# Mutating a minibinder against a DUF4865 family protein

An arginine flanked by two leucines marks one loop of the target, a DUF4865 family protein from Luteimonas fraxinea. Its side chain offers a binder both a charged tip and a long aliphatic stem. The site also takes in a second loop, a helix and neighboring strands.

Target sequence: MLVTHYAIPLADAQLAEIRERIRVIGPDFDVLPGLAAKLFLLASDTPCYALYYLWRTPDALHDFLDGPRFAALCERFGRPELTHYLTRAPVLPFVPGQRLDIAPSTGTPIAGDVLLDDLRLGGRTTLRSAAHGRFEVVYVAGSHNLPATLS

Starting binder, 94 residues: MKEKIKKIIERYKDIKDIEQAVAELYVEALIDYAKEKNLELKLVSFEEREKAMKYFLKKVKEEGLEIPENMEKVIEEYIEILKELFEKKLEEEK

A model of the two together, with the target as the first chain:
Amino acid sequence: MLVTHYAIPLADAQLAEIRERIRVIGPDFDVLPGLAAKLFLLASDTPCYALYYLWRTPDALHDFLDGPRFAALCERFGRPELTHYLTRAPVLPFVPGQRLDIAPSTGTPIAGDVLLDDLRLGGRTTLRSAAHGRFEVVYVAGSHNLPATLS
Amino acid sequence: MKEKIKKIIERYKDIKDIEQAVAELYVEALIDYAKEKNLELKLVSFEEREKAMKYFLKKVKEEGLEIPENMEKVIEEYIEILKELFEKKLEEEK
């Protein structure tokens, strides 16, 4: 599946504001067409707002890039640099409150790892649940948040 | 066809960092090529990278669309890099 990532450096004063933004807008992405999941991350040490999108199809990425959600992000923060990956992961198996290490892949993957293969350079990144990981999982958008009776 | 390629150009033509813009556009060219050739994106991104970028430029010319001259130059340089990477891979497989 296709993954898109970007990160936005923050000032310390922005952390509470961005957490509130995630609370307000995060659920809108539960129903975004062609999005399997979206991971909303926040780091407080060197403040950073990081996003990972898991696309059902490449056309969903195109629609997002031309759509109002990405336009609004760019208007607020400037256009971030986008990095695209391939993954075999069908889901982002993380929940709010977990912490993640995000780093270039080393050694053998462990259960629960999400492996991201860089489409440009062939490098690999690991998303790993870790008790002292730099990033907090603030919200995970996707259809798993929707009532089952809507099928 | 012309509207699809035009939209791709419009996403990247005004990005200030031209090298970053071309790196992102390259992924769009892979996606377009994979769809048009009915190939898996993973296969294209590993074996057909140069062809995907050349196909994108060919379609731009066929549709009479314009790319900023500085961006076109960087795309051509990127194609040469992709060609060299493929040649190195073939040598490693000997």

All structures are models, and every effect on binding is computed from them rather than measured.

That arginine, Arg120, initially lies against binder Tyr26 in the second helix. From the same helix, Glu24 forms a salt bridge with target Arg79, Val27 meets target His84 and Leu119, and Glu28 hydrogen-bonds to target His62. In the binder's first helix, Arg11 pairs with target Asp66. Each round mutates the best design so far, the incumbent, and is compared with it.

## 1. I5L, I15V and E24Q

Together, I5L, I15V and E24Q are predicted to diminish binding sharply, and the variant cannot be placed reliably. In the incumbent, binder Glu24 pairs with target Arg79 and hydrogen-bonds to the backbone of target Leu82. Glutamine gives up the charge, while valine shortens the loop residue Ile15, which also rests on Arg79. Weaker contact with that arginine is a plausible cause, as binder Ile5 has no persistent partner.

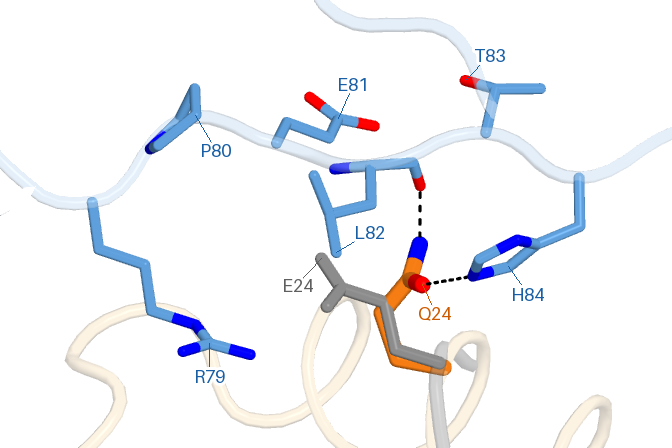
E24Q near target Arg79 and Leu82, with the old side chain gray, the new one orange and target residues blue. Only one of the repeated predictions is pictured each time, with dashes for its possible hydrogen bonds; the discussion ignores those that don't recur across predictions.

## 2. Y26W and I31M

With Y26W and I31M, predicted affinity is much lower and the binding mode uncertain. Tryptophan needs more room than binder Tyr26 occupies against target Arg120. Methionine replaces branched Ile31 with a longer, flexible chain beside target Pro58 and His62. Either could disturb the fit.

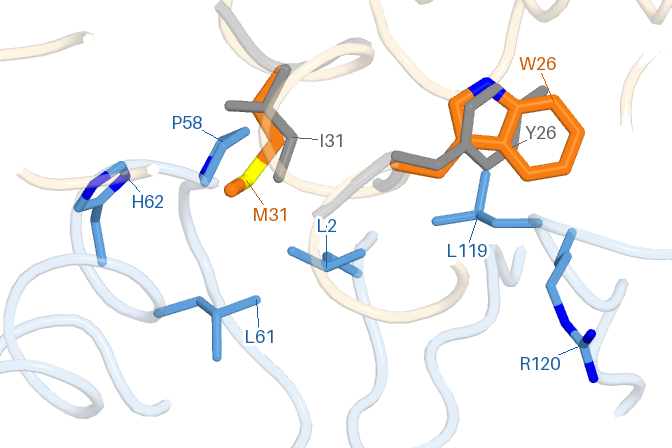
Y26W and I31M with target Pro58, His62, Leu119 and Arg120.

## 3. R11E and I15S

R11E and I15S are predicted to diminish binding greatly, leaving no dependable model of the complex. Binder Arg11 lies across target Leu65 and pairs with Asp66, so glutamate would turn attraction into repulsion. Serine also removes most of the nonpolar surface that Ile15 presents to target Arg79.

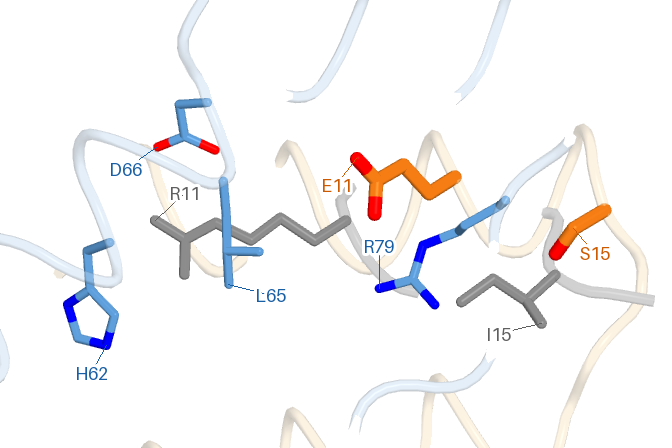
R11E and I15S overlaid on the earlier pose, near target Asp66 and Arg79.

## 4. D17V, Q20R and E24R

Combining D17V, Q20R and E24R gives far lower predicted affinity and an unresolved pose. Valine removes a like-charge approach between binder Asp17 and target Glu81, and arginine at 20 might pair with that glutamate. Any such benefit may be outweighed by placing a positive residue at 24, opposite target Arg79.

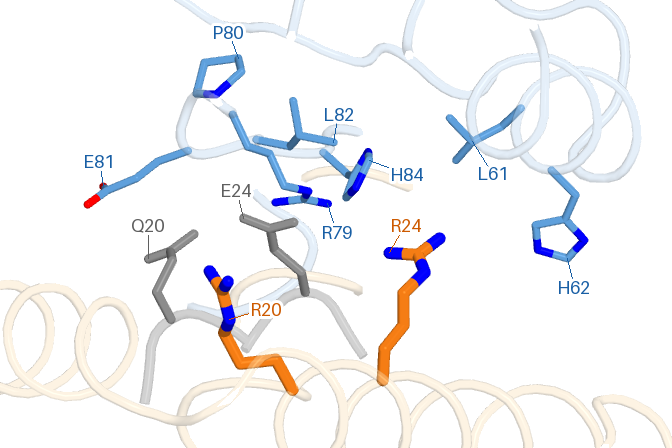
Q20R and E24R on the earlier pose, beside target Arg79, Glu81 and Leu82.

## 5. I31L and F46W

I31L and F46W are predicted to boost binding, and both enter the incumbent. Phe46, in the binder's third helix, has no lasting target contact, whereas the larger tryptophan reaches target Leu121 and Gly122. Binder Tyr78 also comes to rest against target Arg120. Leu31 keeps isoleucine's contact with target Pro58 but loses His62. Broader coverage of the Arg120 loop may explain the gain, though neither mutation is tested alone.

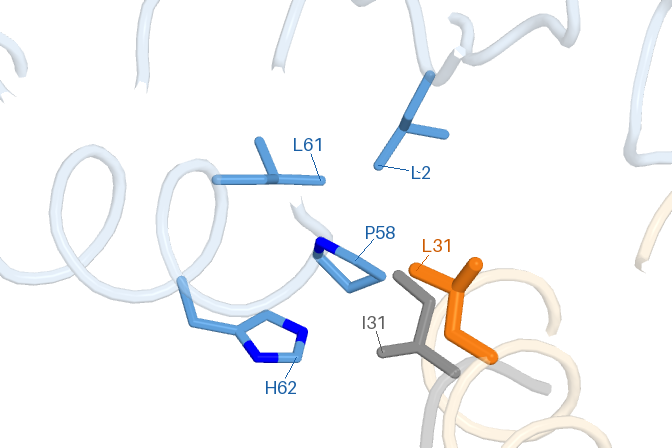
I31L beside target Pro58, Leu61 and His62.

## 6. E24R and E28W

Predicted affinity falls steeply with E24R and E28W, and the binder's position becomes doubtful. Arginine at 24 again confronts target Arg79 with a like charge. Tryptophan puts a bulky ring where binder Glu28 hydrogen-bonds to target His62, so polar contacts on both sides may suffer.

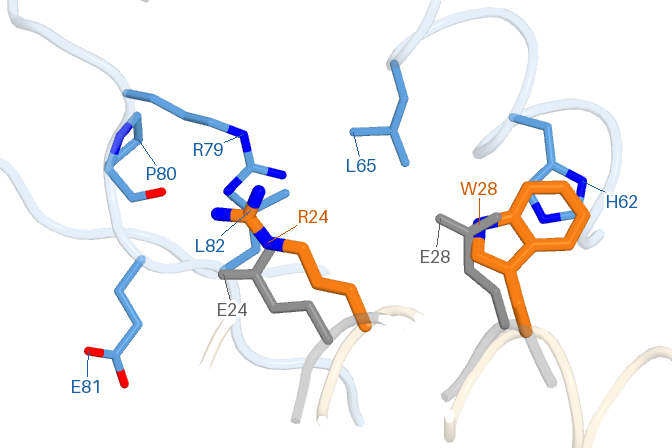
E24R and E28W superposed on the earlier pose, with target His62 and Arg79.

## 7. R11K, Y78V and L82F

The binder mutations R11K, Y78V and L82F are predicted to diminish binding severely, with no trustworthy pose. Lysine keeps the charge facing target Asp66 but lacks arginine's broad, flat tip. In the fourth helix, valine removes the ring lying against target Arg120 and Leu121, while phenylalanine enlarges a residue that only grazes them. Their separate effects are unknown.

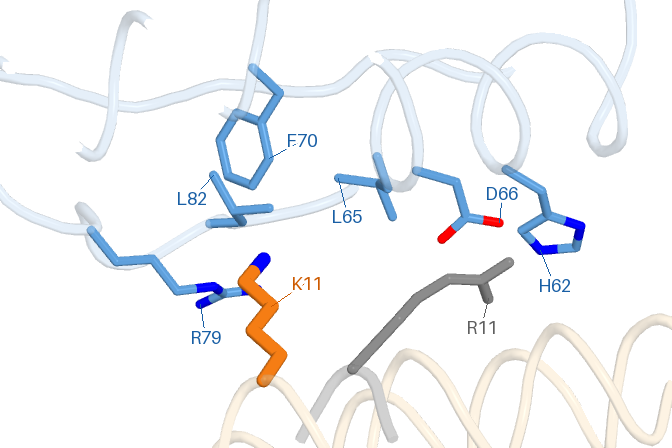
R11K on the earlier pose, near target His62, Leu65 and Asp66.

## 8. Y26K and R49L

For Y26K with R49L, predicted affinity is far lower and the interface ill-defined. Binder Tyr26 and Arg49, the latter in the third helix, both hydrogen-bond to the backbone of target Leu119 and Arg120. Leucine's side chain cannot do so, and lysine brings positive charge close to Arg120, probably loosening the hold on this loop.

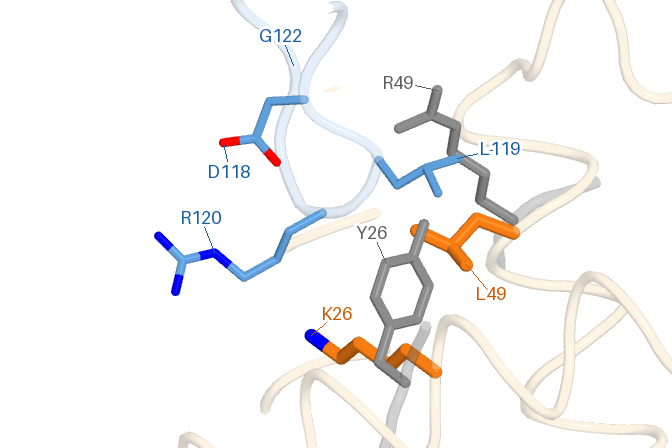
Y26K and R49L placed on the earlier pose, by target Leu119 and Arg120.

## 9. Q20H and Y26F

Q20H and Y26F are predicted to diminish binding substantially. Histidine retains binder Gln20's contact with target Glu81 and adds a hydrogen bond to the Leu82 backbone. Phenylalanine stays against target Arg120 but, lacking a hydroxyl, loses tyrosine's backbone bonds. Binder Arg49 also loses its bond to Arg120, and Arg11 leaves target His62. These losses may reflect a shifted fit, which cannot be assigned to either mutation.

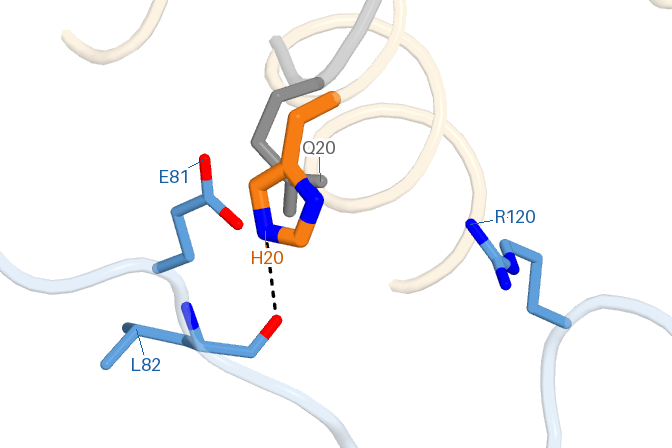
Q20H with target Glu81, Leu82 and Arg120.

## 10. Q20Y and Y26S

Introducing Q20Y and Y26S leaves predicted affinity much lower and the docking uncertain. Tyrosine may crowd the place where binder Gln20 meets target Glu81. Serine retains a hydroxyl at 26 but has neither the reach nor the ring that covers target Arg120.

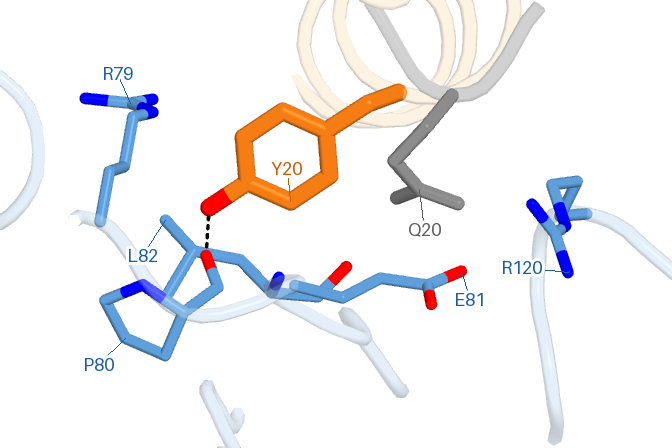
Q20Y near target Pro80, Glu81 and Leu82.

## 11. R11L, L31Y and K35E

R11L, L31Y and K35E are predicted to diminish binding drastically, and no convincing complex emerges. Leucine at 11 cannot pair with target Asp66, and tyrosine may be too large for binder Leu31's position against target Pro58. Glutamate at 35 sets an acid near target Asp59, which the lysine only brushes in this model.

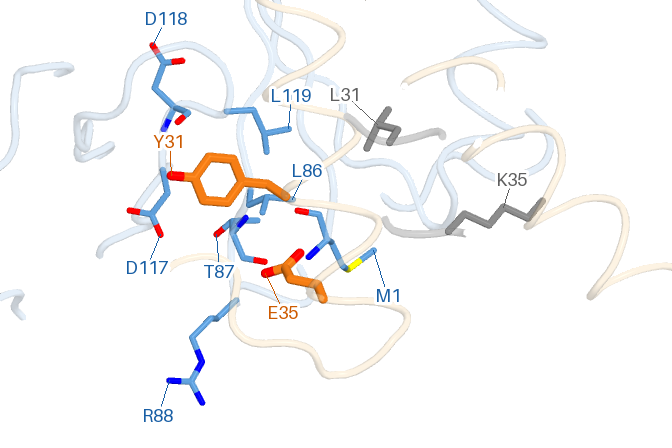
L31Y and K35E overlaid on the earlier pose, with target Leu86, Arg88 and Asp117.

## 12. Q20M and V27I

Under Q20M and V27I, predicted affinity drops heavily and the pose is unreliable. Methionine removes the polar amide beside target Glu81. Isoleucine adds just one carbon to binder Val27, but the space against target His84 and Leu119 may not accommodate it.

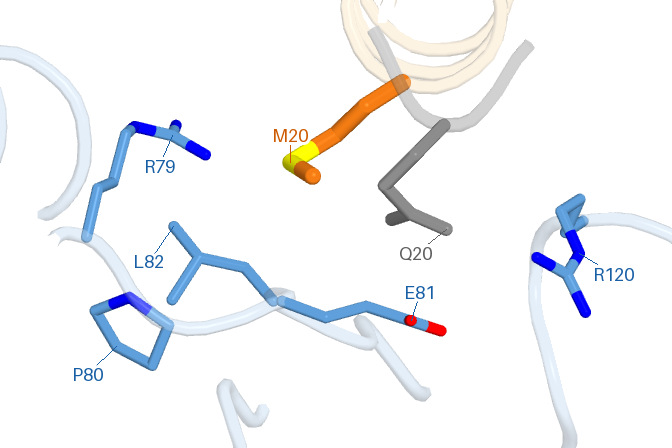
Q20M on the earlier pose, beside target Glu81 and Leu82.

## 13. R11K and V27I

R11K paired with V27I is predicted to diminish binding markedly, again without a settled pose. Both are conservative, keeping the charge opposite target Asp66 and the nonpolar surface against target His84 and Leu119. Exact shape thus appears to matter at one or both positions.

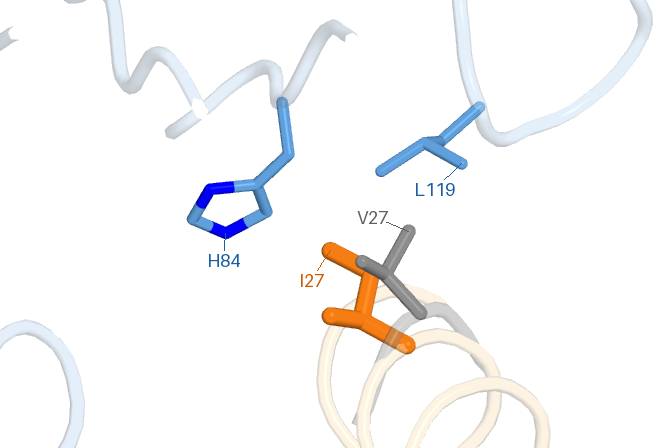
V27I superposed on the earlier pose, with target His84 and Leu119.

## 14. Y12F and E24D

Y12F and E24D yield much lower predicted affinity, with the binder's placement in doubt. Binder Tyr12, in the first helix, only skims target Leu65 and Arg79. Aspartate preserves Glu24's charge but may be too short to reach both Arg79 and the target Leu82 backbone, although the lost tyrosine hydroxyl could also matter.

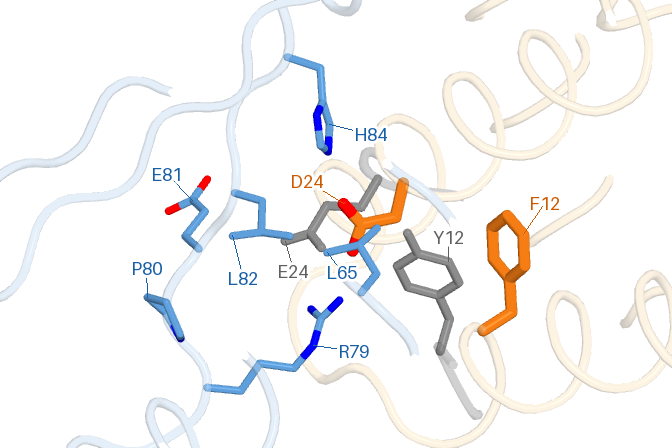
Y12F and E24D near target Leu65, Arg79 and Leu82.

## 15. Y26F and D32F

Y26F and D32F are predicted to boost binding and are carried forward. Phe26 loses tyrosine's hydrogen bonds and its steady contact with target Arg120, and neither residue at 32, in the second helix, engages the target. Binder Gln20 gains a bond to the target Pro80 backbone and Val27 reaches Arg120, while Trp46 loses target Leu121. The contacts do not clearly explain the gain, but they show that the hydroxyl at 26 is dispensable here. In hindsight, Q20H looks the likelier liability in round 9.

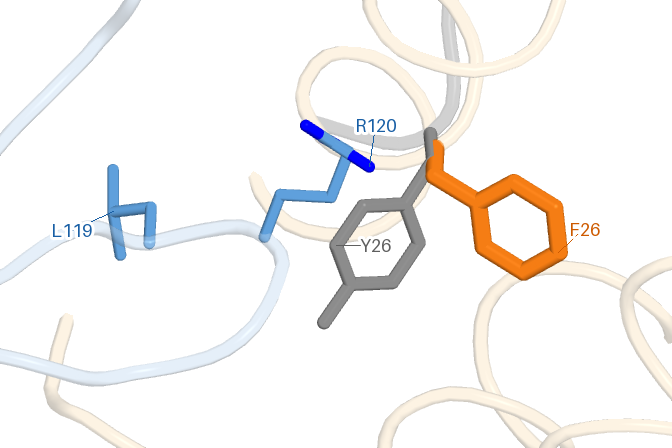
Y26F beside target Leu119 and Arg120.

## 16. Q20A, E24S and V27S

With Q20A, E24S and V27S, predicted affinity is far lower and the complex cannot be modeled with confidence. These smaller residues strip the second helix of its backbone bond to target Pro80, its salt bridge to Arg79 and its nonpolar surface against His84, Leu119 and Arg120. Probably too little remains to seat it.

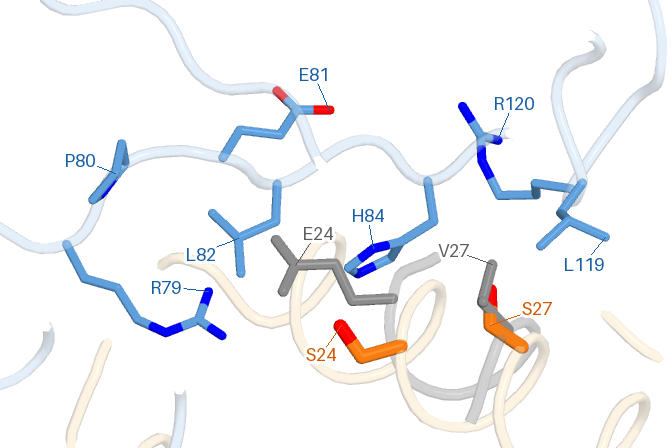
E24S and V27S on the earlier pose, near target Arg79, His84 and Leu119.

## 17. A23S, L43N and E84K

A23S, L43N and E84K give higher predicted affinity, and all are retained. In the second helix, serine converts Ala23's simple contact with target Arg120 into a hydrogen bond. Asn43, in a binder loop, gives up leucine's contacts with target Asp117 and Leu119, but binder Leu30 now meets Leu119 and Trp46 settles against target Leu121 and Gly122. Binder position 84, in the fourth helix, stays clear of the target.

Binder Gln20 loses its bond to target Pro80, and Lys35 a salt bridge with target Asp59. A better fit around Arg120 may outweigh these losses, though no single mutation can be credited.

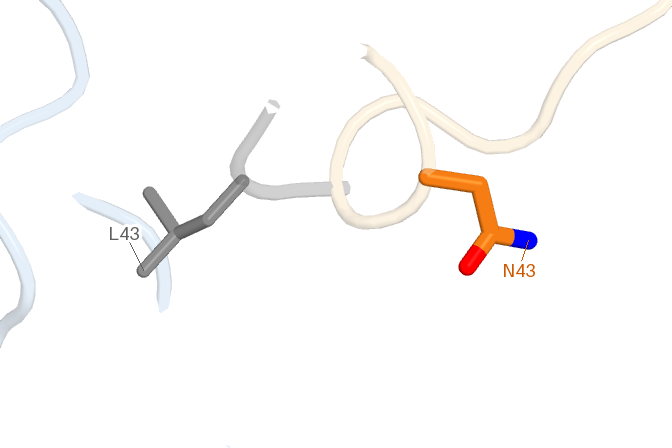
L43N with the old binder laid onto the new pose and no target residue close enough to draw.

## The resulting design

The best design comes from round 17 and carries A23S, Y26F, I31L, D32F, L43N, F46W and E84K. Its predicted affinity is far higher than that of the starting binder, and its interface is modeled confidently.

Final sequence: MKEKIKKIIERYKDIKDIEQAVSELFVEALLFYAKEKNLELKNVSWEEREKAMKYFLKKVKEEGLEIPENMEKVIEEYIEILKKLFEKKLEEEK

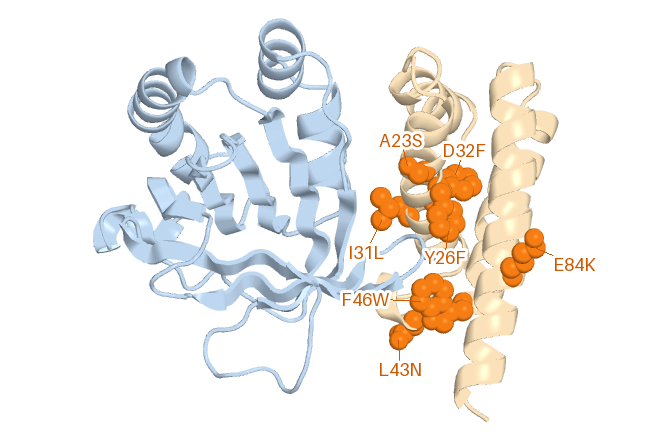
The final complex, with the target pale blue, the binder pale orange and side chains that differ from the start as orange spheres.

## What the predictions favor

The predictions favor enclosing the target's Leu119 to Gly122 loop. Around Arg120, the binder supplies a small hydrogen-bonding serine at 23, a compact valine at 27 and phenylalanine at 26, which touches it again in the final model. Arg49 bonds to the loop backbone. Binder Leu30 and Leu41 cover Leu119, while Trp46, Tyr78, Ile81 and Leu85 give Leu121 large nonpolar neighbors.

Elsewhere, the models favor binder Glu24 for target Arg79 and the Leu82 backbone, Arg11 for target Asp66, and Glu28 for target His62. Binder Gln20 lies beside target Glu81, with nonpolar Ile15 against Arg79 and Leu31 against Pro58.

The changes to avoid are like charges opposite target Arg79, Asp66 or Arg120, and extra bulk or lost reach along the binder's contact face in the second helix. Every variant altering binder position 11, 20, 24 or 27 has much lower predicted affinity, even with conservative replacements. Because mutations always come in combination, these preferences for individual positions remain inferences.